Engineer: How does a binder grip a surface where an acidic loop and exposed backbone lie near a cluster of basic side chains? The target is a bacterial hypervirulence associated protein TUDOR domain-containing protein, and the design is an 81-residue minibinder.

Target sequence: MSDFKKGDHVEWNSEAGMVRGVIRKIHTEDVEFKGRMRRCSKEEPQYEIESDKTGHMAMHKGSALKKID

Starting binder: SKEAKEIITKKFLAQVKEAEEAGKKASAKPEGKVTLKATLRGYYLVFTTDGLVYVWAPNGNVYALKLSDTLFDELFDVVTQ

Predicted starting complex, target first:
Amino acid sequence: MSDFKKGDHVEWNSEAGMVRGVIRKIHTEDVEFKGRMRRCSKEEPQYEIESDKTGHMAMHKGSALKKID
Amino acid sequence: SKEAKEIITKKFLAQVKEAEEAGKKASAKPEGKVTLKATLRGYYLVFTTDGLVYVWAPNGNVYALKLSDTLFDELFDVVTQ
Repeated sequence: MSDFKKGDHVEWNSEAGMVRGVIRKIHTEDVEFKGRMRRCSKEEPQYEIESDKTGHMAMHKGSALKKID
Repeated sequence: SKEAKEIITKKFLAQVKEAEEAGKKASAKPEGKVTLKATLRGYYLVFTTDGLVYVWAPNGNVYALKLSDTLFDELFDVVTQ
């Protein structure tokens, strides 16, 4: 069950440290992202997030995200 | 940023070294559909839709790495940008 919606400001751990961004897309069906298939469902959606600092897109399950005020 | 790219590259190279030390050579034929071919630090990389990165090392050995989702995606960014 998803706790996030488009426009939420979130943070997550990248390999280079904590980063922040805004949720732009919510995927509830399988989708290709950065060269591989990402398994998505209504029960376990994945979120496409635009990084505040770089504008690069990331994709994460809700369990990897923390909503920030 | 150049600093983030270097951190990601070093983490990737550590995964290659770990595979080398474990003796986990792979077939030179990727099992999944190829989505990207790239080079990095003298290694030849083949990304597949199944989430594996096949790596040809300068020594001629081939490894198939199952990277974390985050490292896979960020390595993909490093080699495409």

Analyst: Mostly through its second helix, which faces both the target's S14 and E15 loop and its basic K34, R36 and R38. All structures and binding outcomes here are computed, not measured. Each step is compared with the parent, the best design so far.

Engineer: What comes of K to H at position 11, in the first helix, with D to L at position 69, in the second?

Analyst: The pair is predicted to impair binding. H11 still hydrogen bonds to target E15 but lacks lysine's salt bridge, while L69 rests against target R36 without the former salt bridge or backbone hydrogen bond. Lost charge pairing may be the cause, though the replacements cannot be judged separately.

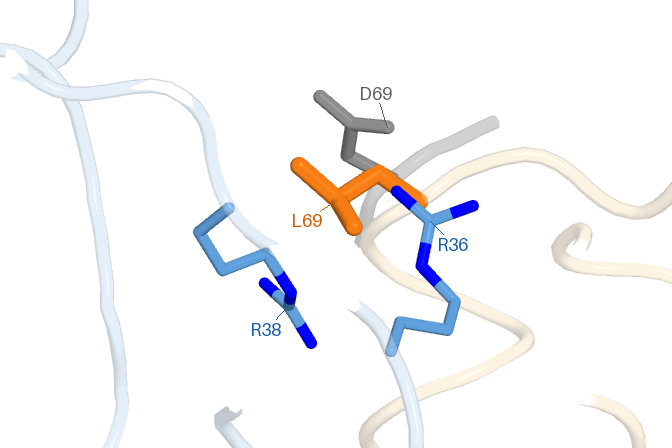
D to L at position 69 near target R36 and R38, with the old side chain gray, the new one orange and target residues blue. These views use one predicted model apiece and draw its polar contacts as dashes; some don't hold up in repeat predictions, and the text doesn't count them.

Engineer: And D to Y at position 73, in the second helix?

Analyst: It underperforms in silico. The aspartate forms salt bridges with target R36 and R38. Tyrosine lies against both, plus F33 and K34, but its broad, neutral ring apparently cannot make up for the charge.

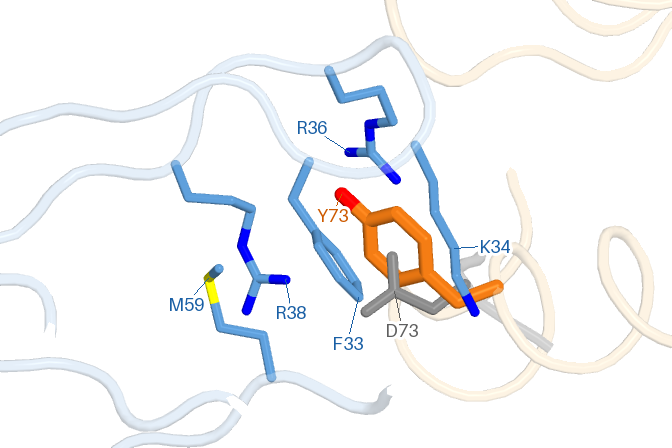
D to Y at position 73, among target F33, K34, R36 and R38.

Engineer: What about T to V at position 35, in the first strand, with F to W at position 72, in the second helix?

Analyst: That is a better predicted binder and becomes the parent. V35 stays against target G35, giving up threonine's hydrogen bond. W72 keeps the contact with target R36 and adds a hydrogen bond to the K34 backbone, which a phenyl ring cannot donate. Either replacement could account for the gain.

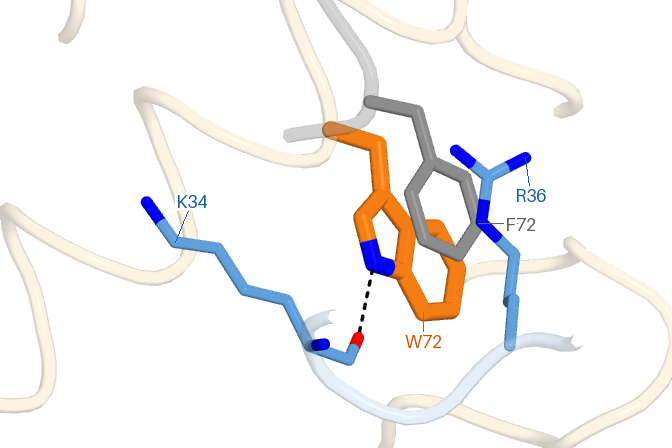
F to W at position 72, beside target K34 and R36.

Engineer: In the same helix, how do E to D at position 74 and D to G at position 77 fare together?

Analyst: They are strongly disfavored by the calculation. In the parent, E74 lies along target S14 and E15 and hydrogen bonds to the E15 backbone, while D77 pairs with target K34. The variant cannot be placed reliably, so shorter reach, lost charge and a helix loosened by glycine are only possible explanations.

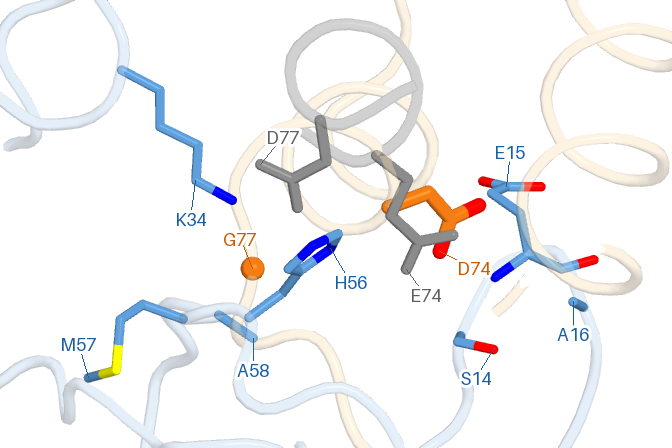
E to D at position 74 and D to G at position 77, laid onto the parent's pose near target S14, E15, K34 and H56.

Engineer: Suppose the only replacement is D to N at position 77.

Analyst: The result is a far poorer predicted binder. Asparagine hydrogen bonds to target K34 and H56, but the K34 salt bridge goes, as does the one from binder D73 to target R36. Since the size hardly changes, the negative charge is probably what matters.

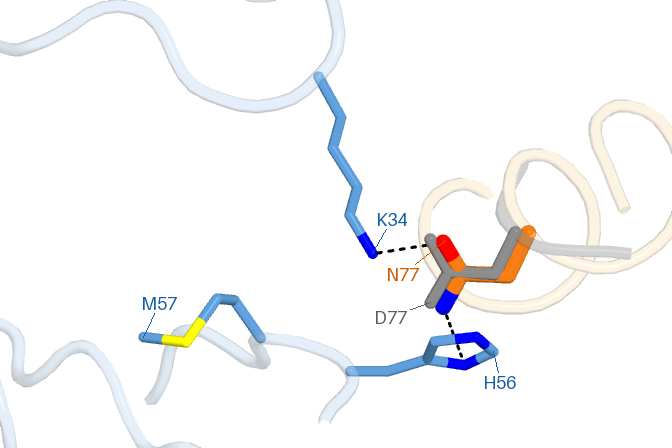
D to N at position 77, with target K34, H56 and M57.

Engineer: What does E to K at position 74 do?

Analyst: It is predicted to be highly deleterious. No dependable bound arrangement emerges, so the lysine's contacts are unknown. Its side chain cannot accept a hydrogen bond, and so presumably cannot hold the target's E15 backbone as glutamate does.

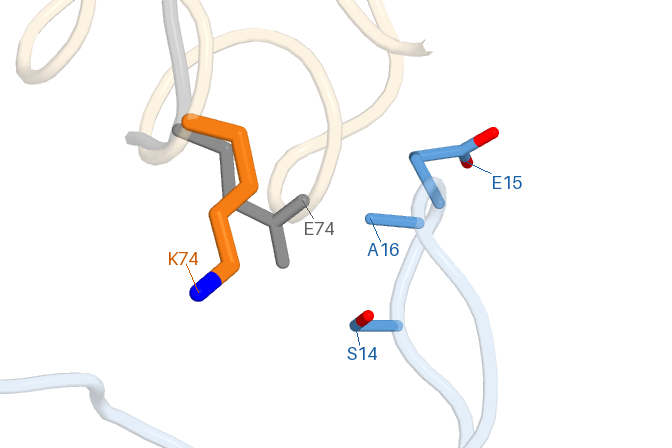
E to K at position 74, by target S14, E15 and A16.

Engineer: And F to W at position 76, also in the second helix?

Analyst: This is predicted to improve binding and is carried forward. The parent's phenylalanine contacts target K34, whereas tryptophan covers G35 too. Glycine leaves the backbone exposed, which plausibly suits a wider, flat ring.

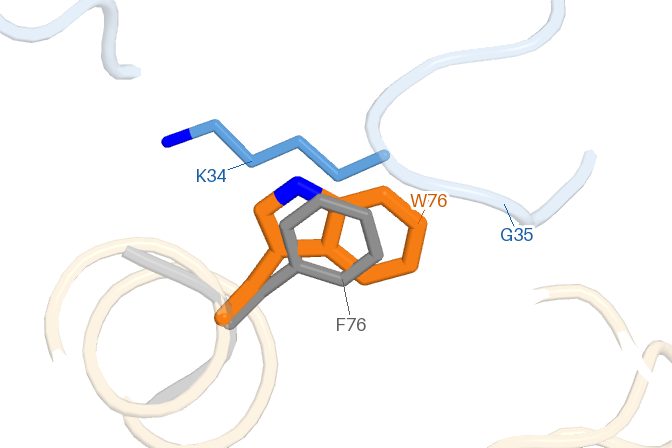
F to W at position 76, next to target K34 and G35.

Engineer: How about T to S at position 49, in a binder loop?

Analyst: Serine outperforms threonine in silico and joins the parent. Threonine only grazes target G35, and serine, a methyl group smaller, brushes G35 and R36. Binder Q81 also leaves target H56. These contacts do not explain the gain.

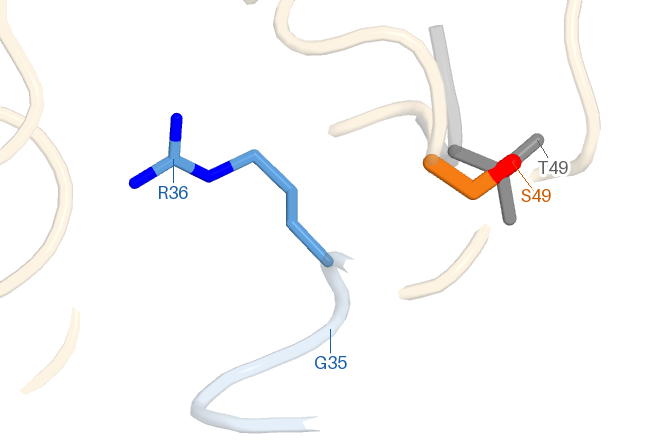
T to S at position 49, near target G35 and R36.

Engineer: What follows from W to Y at position 76?

Analyst: The calculation disfavors it. Tyrosine keeps target K34 but loses G35, and binder W72 loses its hydrogen bond to the target backbone. As with phenylalanine, a single ring seems too small to span this loop.

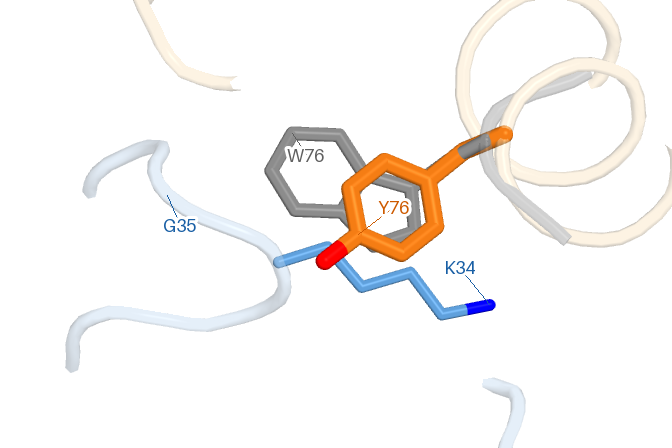
W to Y at position 76, alongside target K34 and G35.

Engineer: And S to N at position 68, in the loop before the second helix?

Analyst: That step is predicted to be neutral, so the parent stands. Either side chain only skims target E15, and a renewed contact between binder Q81 and target H56 brings no evident benefit.

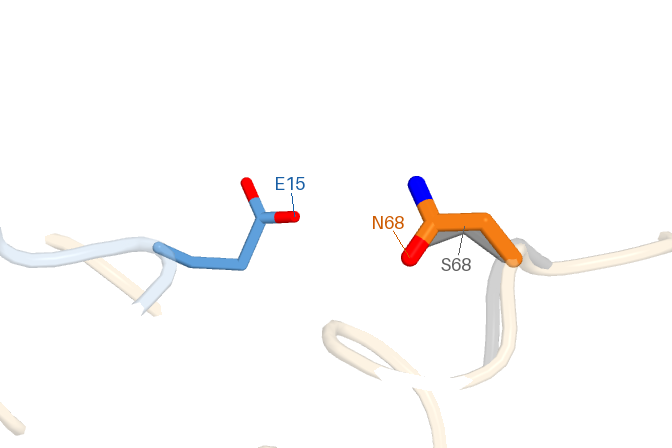
S to N at position 68, with target E15.

Engineer: What of A to S at position 4, in the first helix?

Analyst: Predicted binding is about the same, and A4 stays. Both residues sit at the fringe of target A16, where the added hydroxyl appears to find no partner.

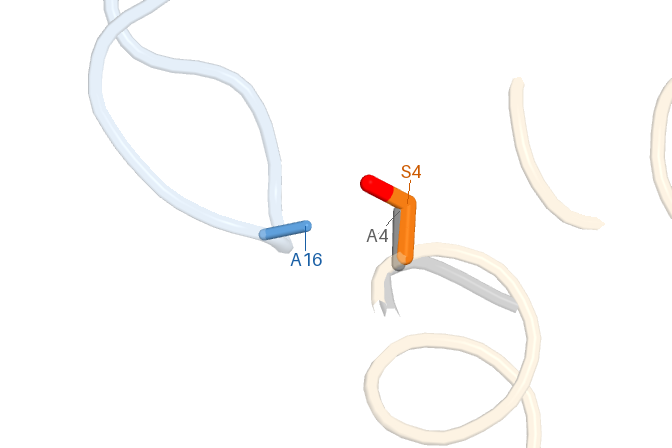
A to S at position 4, near target A16.

Engineer: Take K to V at position 11 together with D to Y at position 77.

Analyst: That variant underperforms by a wide margin in silico. V11 touches target E15 without lysine's salt bridge or hydrogen bond. Y77 lies against target T54 and H56, abandoning the K34 salt bridge. This fits the earlier sign that position 77 needs charge, although this step isolates neither replacement.

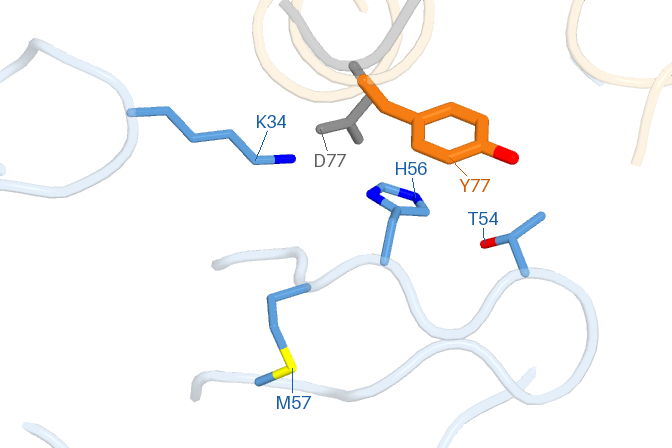
D to Y at position 77, among target K34, T54, H56 and M57.

Engineer: How does E to Y at position 74 turn out?

Analyst: It is predicted to impair binding severely. Tyrosine still meets target S14 and E15, but hydrogen bonds to target W12 in place of the E15 backbone. Taken with the lysine and aspartate variants, this suggests that the loop needs a carboxylate with glutamate's reach.

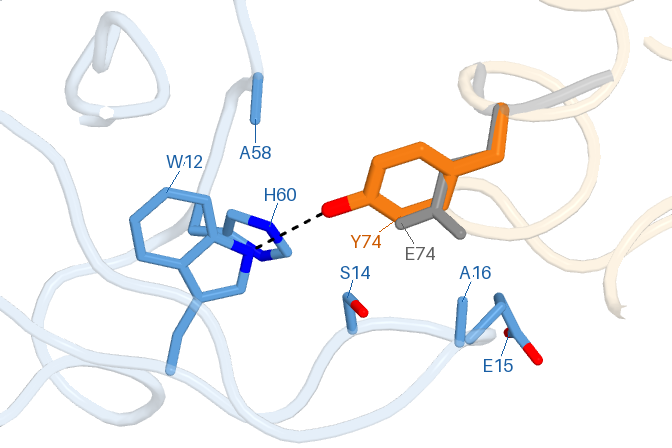
E to Y at position 74, facing target W12, S14, E15 and A16.

Engineer: And D to E at position 69?

Analyst: The calculation has no real preference, and D69 is kept. Aspartate pairs with target R36 and touches R38, while the longer glutamate forms salt bridges with both. The added attraction may be offset by the cost of ordering a more flexible side chain.

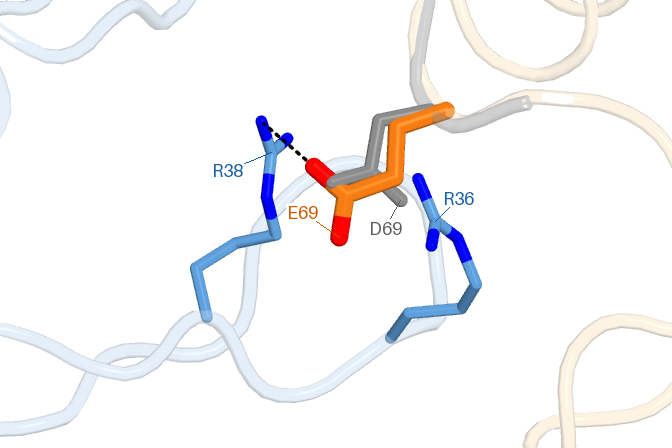
D to E at position 69, beside target R36 and R38.

Engineer: Next to it in the helix, what about T to Y at position 70?

Analyst: That gives a much poorer predicted binder. Threonine sits against target E15, whereas tyrosine reaches target W12, S14 and V19. E15 also loses its salt bridge with binder K11 and its contact with binder L71, so the bulky ring probably disturbs the fit around this loop.

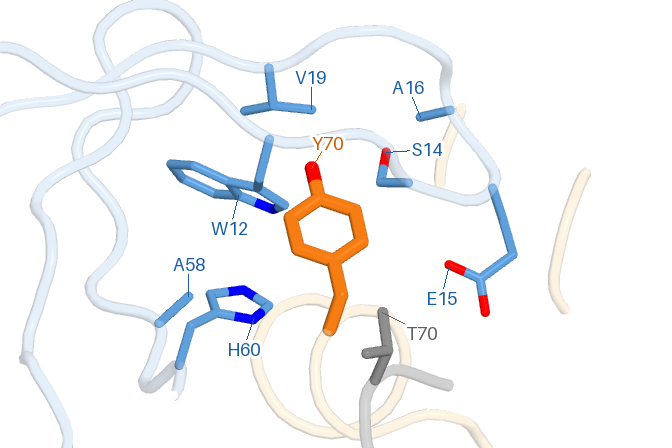
T to Y at position 70, with target W12, S14, E15 and V19.

Engineer: What happens with K to N at position 11?

Analyst: It is predicted to be neutral, leaving the parent unchanged. Asparagine hydrogen bonds to target E15 without lysine's salt bridge or close packing, so that bridge looks dispensable. This hints that positions 69 and 77 drive the losses in the earlier pairs, though histidine and valine need not behave like asparagine.

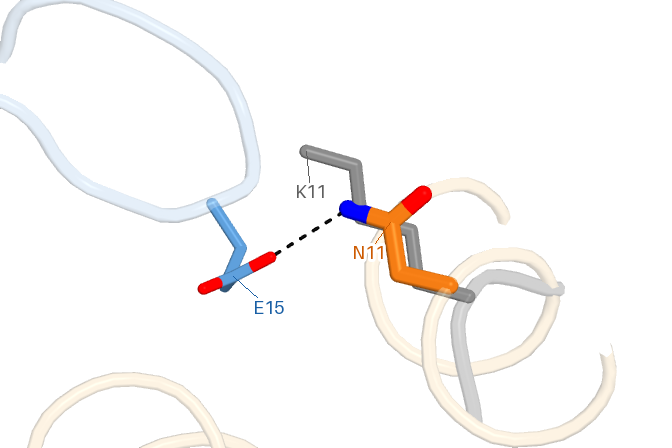
K to N at position 11, next to target E15.

Engineer: Which design comes out best overall?

Analyst: The one carrying T to V at position 35, T to S at position 49, and F to W at positions 72 and 76. It is a far better predicted binder than the start, with a confidently modelled interface.

Final binder: SKEAKEIITKKFLAQVKEAEEAGKKASAKPEGKVVLKATLRGYYLVFTSDGLVYVWAPNGNVYALKLSDTLWDELWDVVTQ

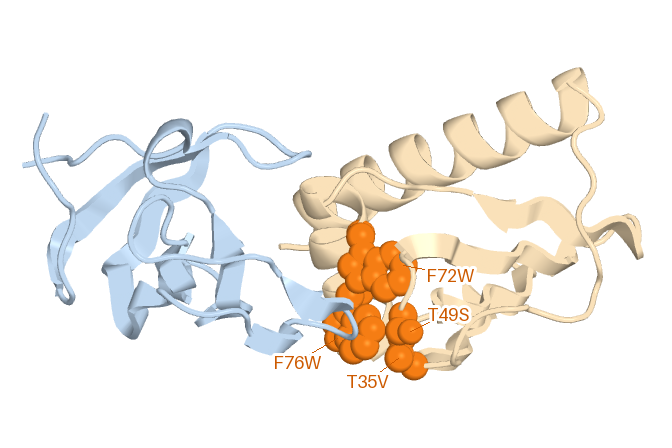
The final complex, with the target pale blue, the binder pale orange and side chains that differ from the start as orange spheres.

Engineer: So what does this target want from a binder?

Analyst: The predictions favor a helix that combines acids with broad aromatic rings. Binder D73 pairs with target R36 and R38, binder D77 pairs with target K34, and binder E74 reaches the target's E15 backbone. Position 69 takes either acid. Tryptophan is preferred at 76, over target K34 and G35, and W72 with V35 is favored as a pair. Serine is favored at 49 for unclear reasons, while S4, N11 and N68 are tolerated in the binder.

The calculations argue against removing the charge at 73, 74 or 77, shrinking the ring at 76, or replacing the small T70 with bulky tyrosine. At the acidic positions, new packing or neutral hydrogen bonds are not predicted to make up for a well-placed carboxylate.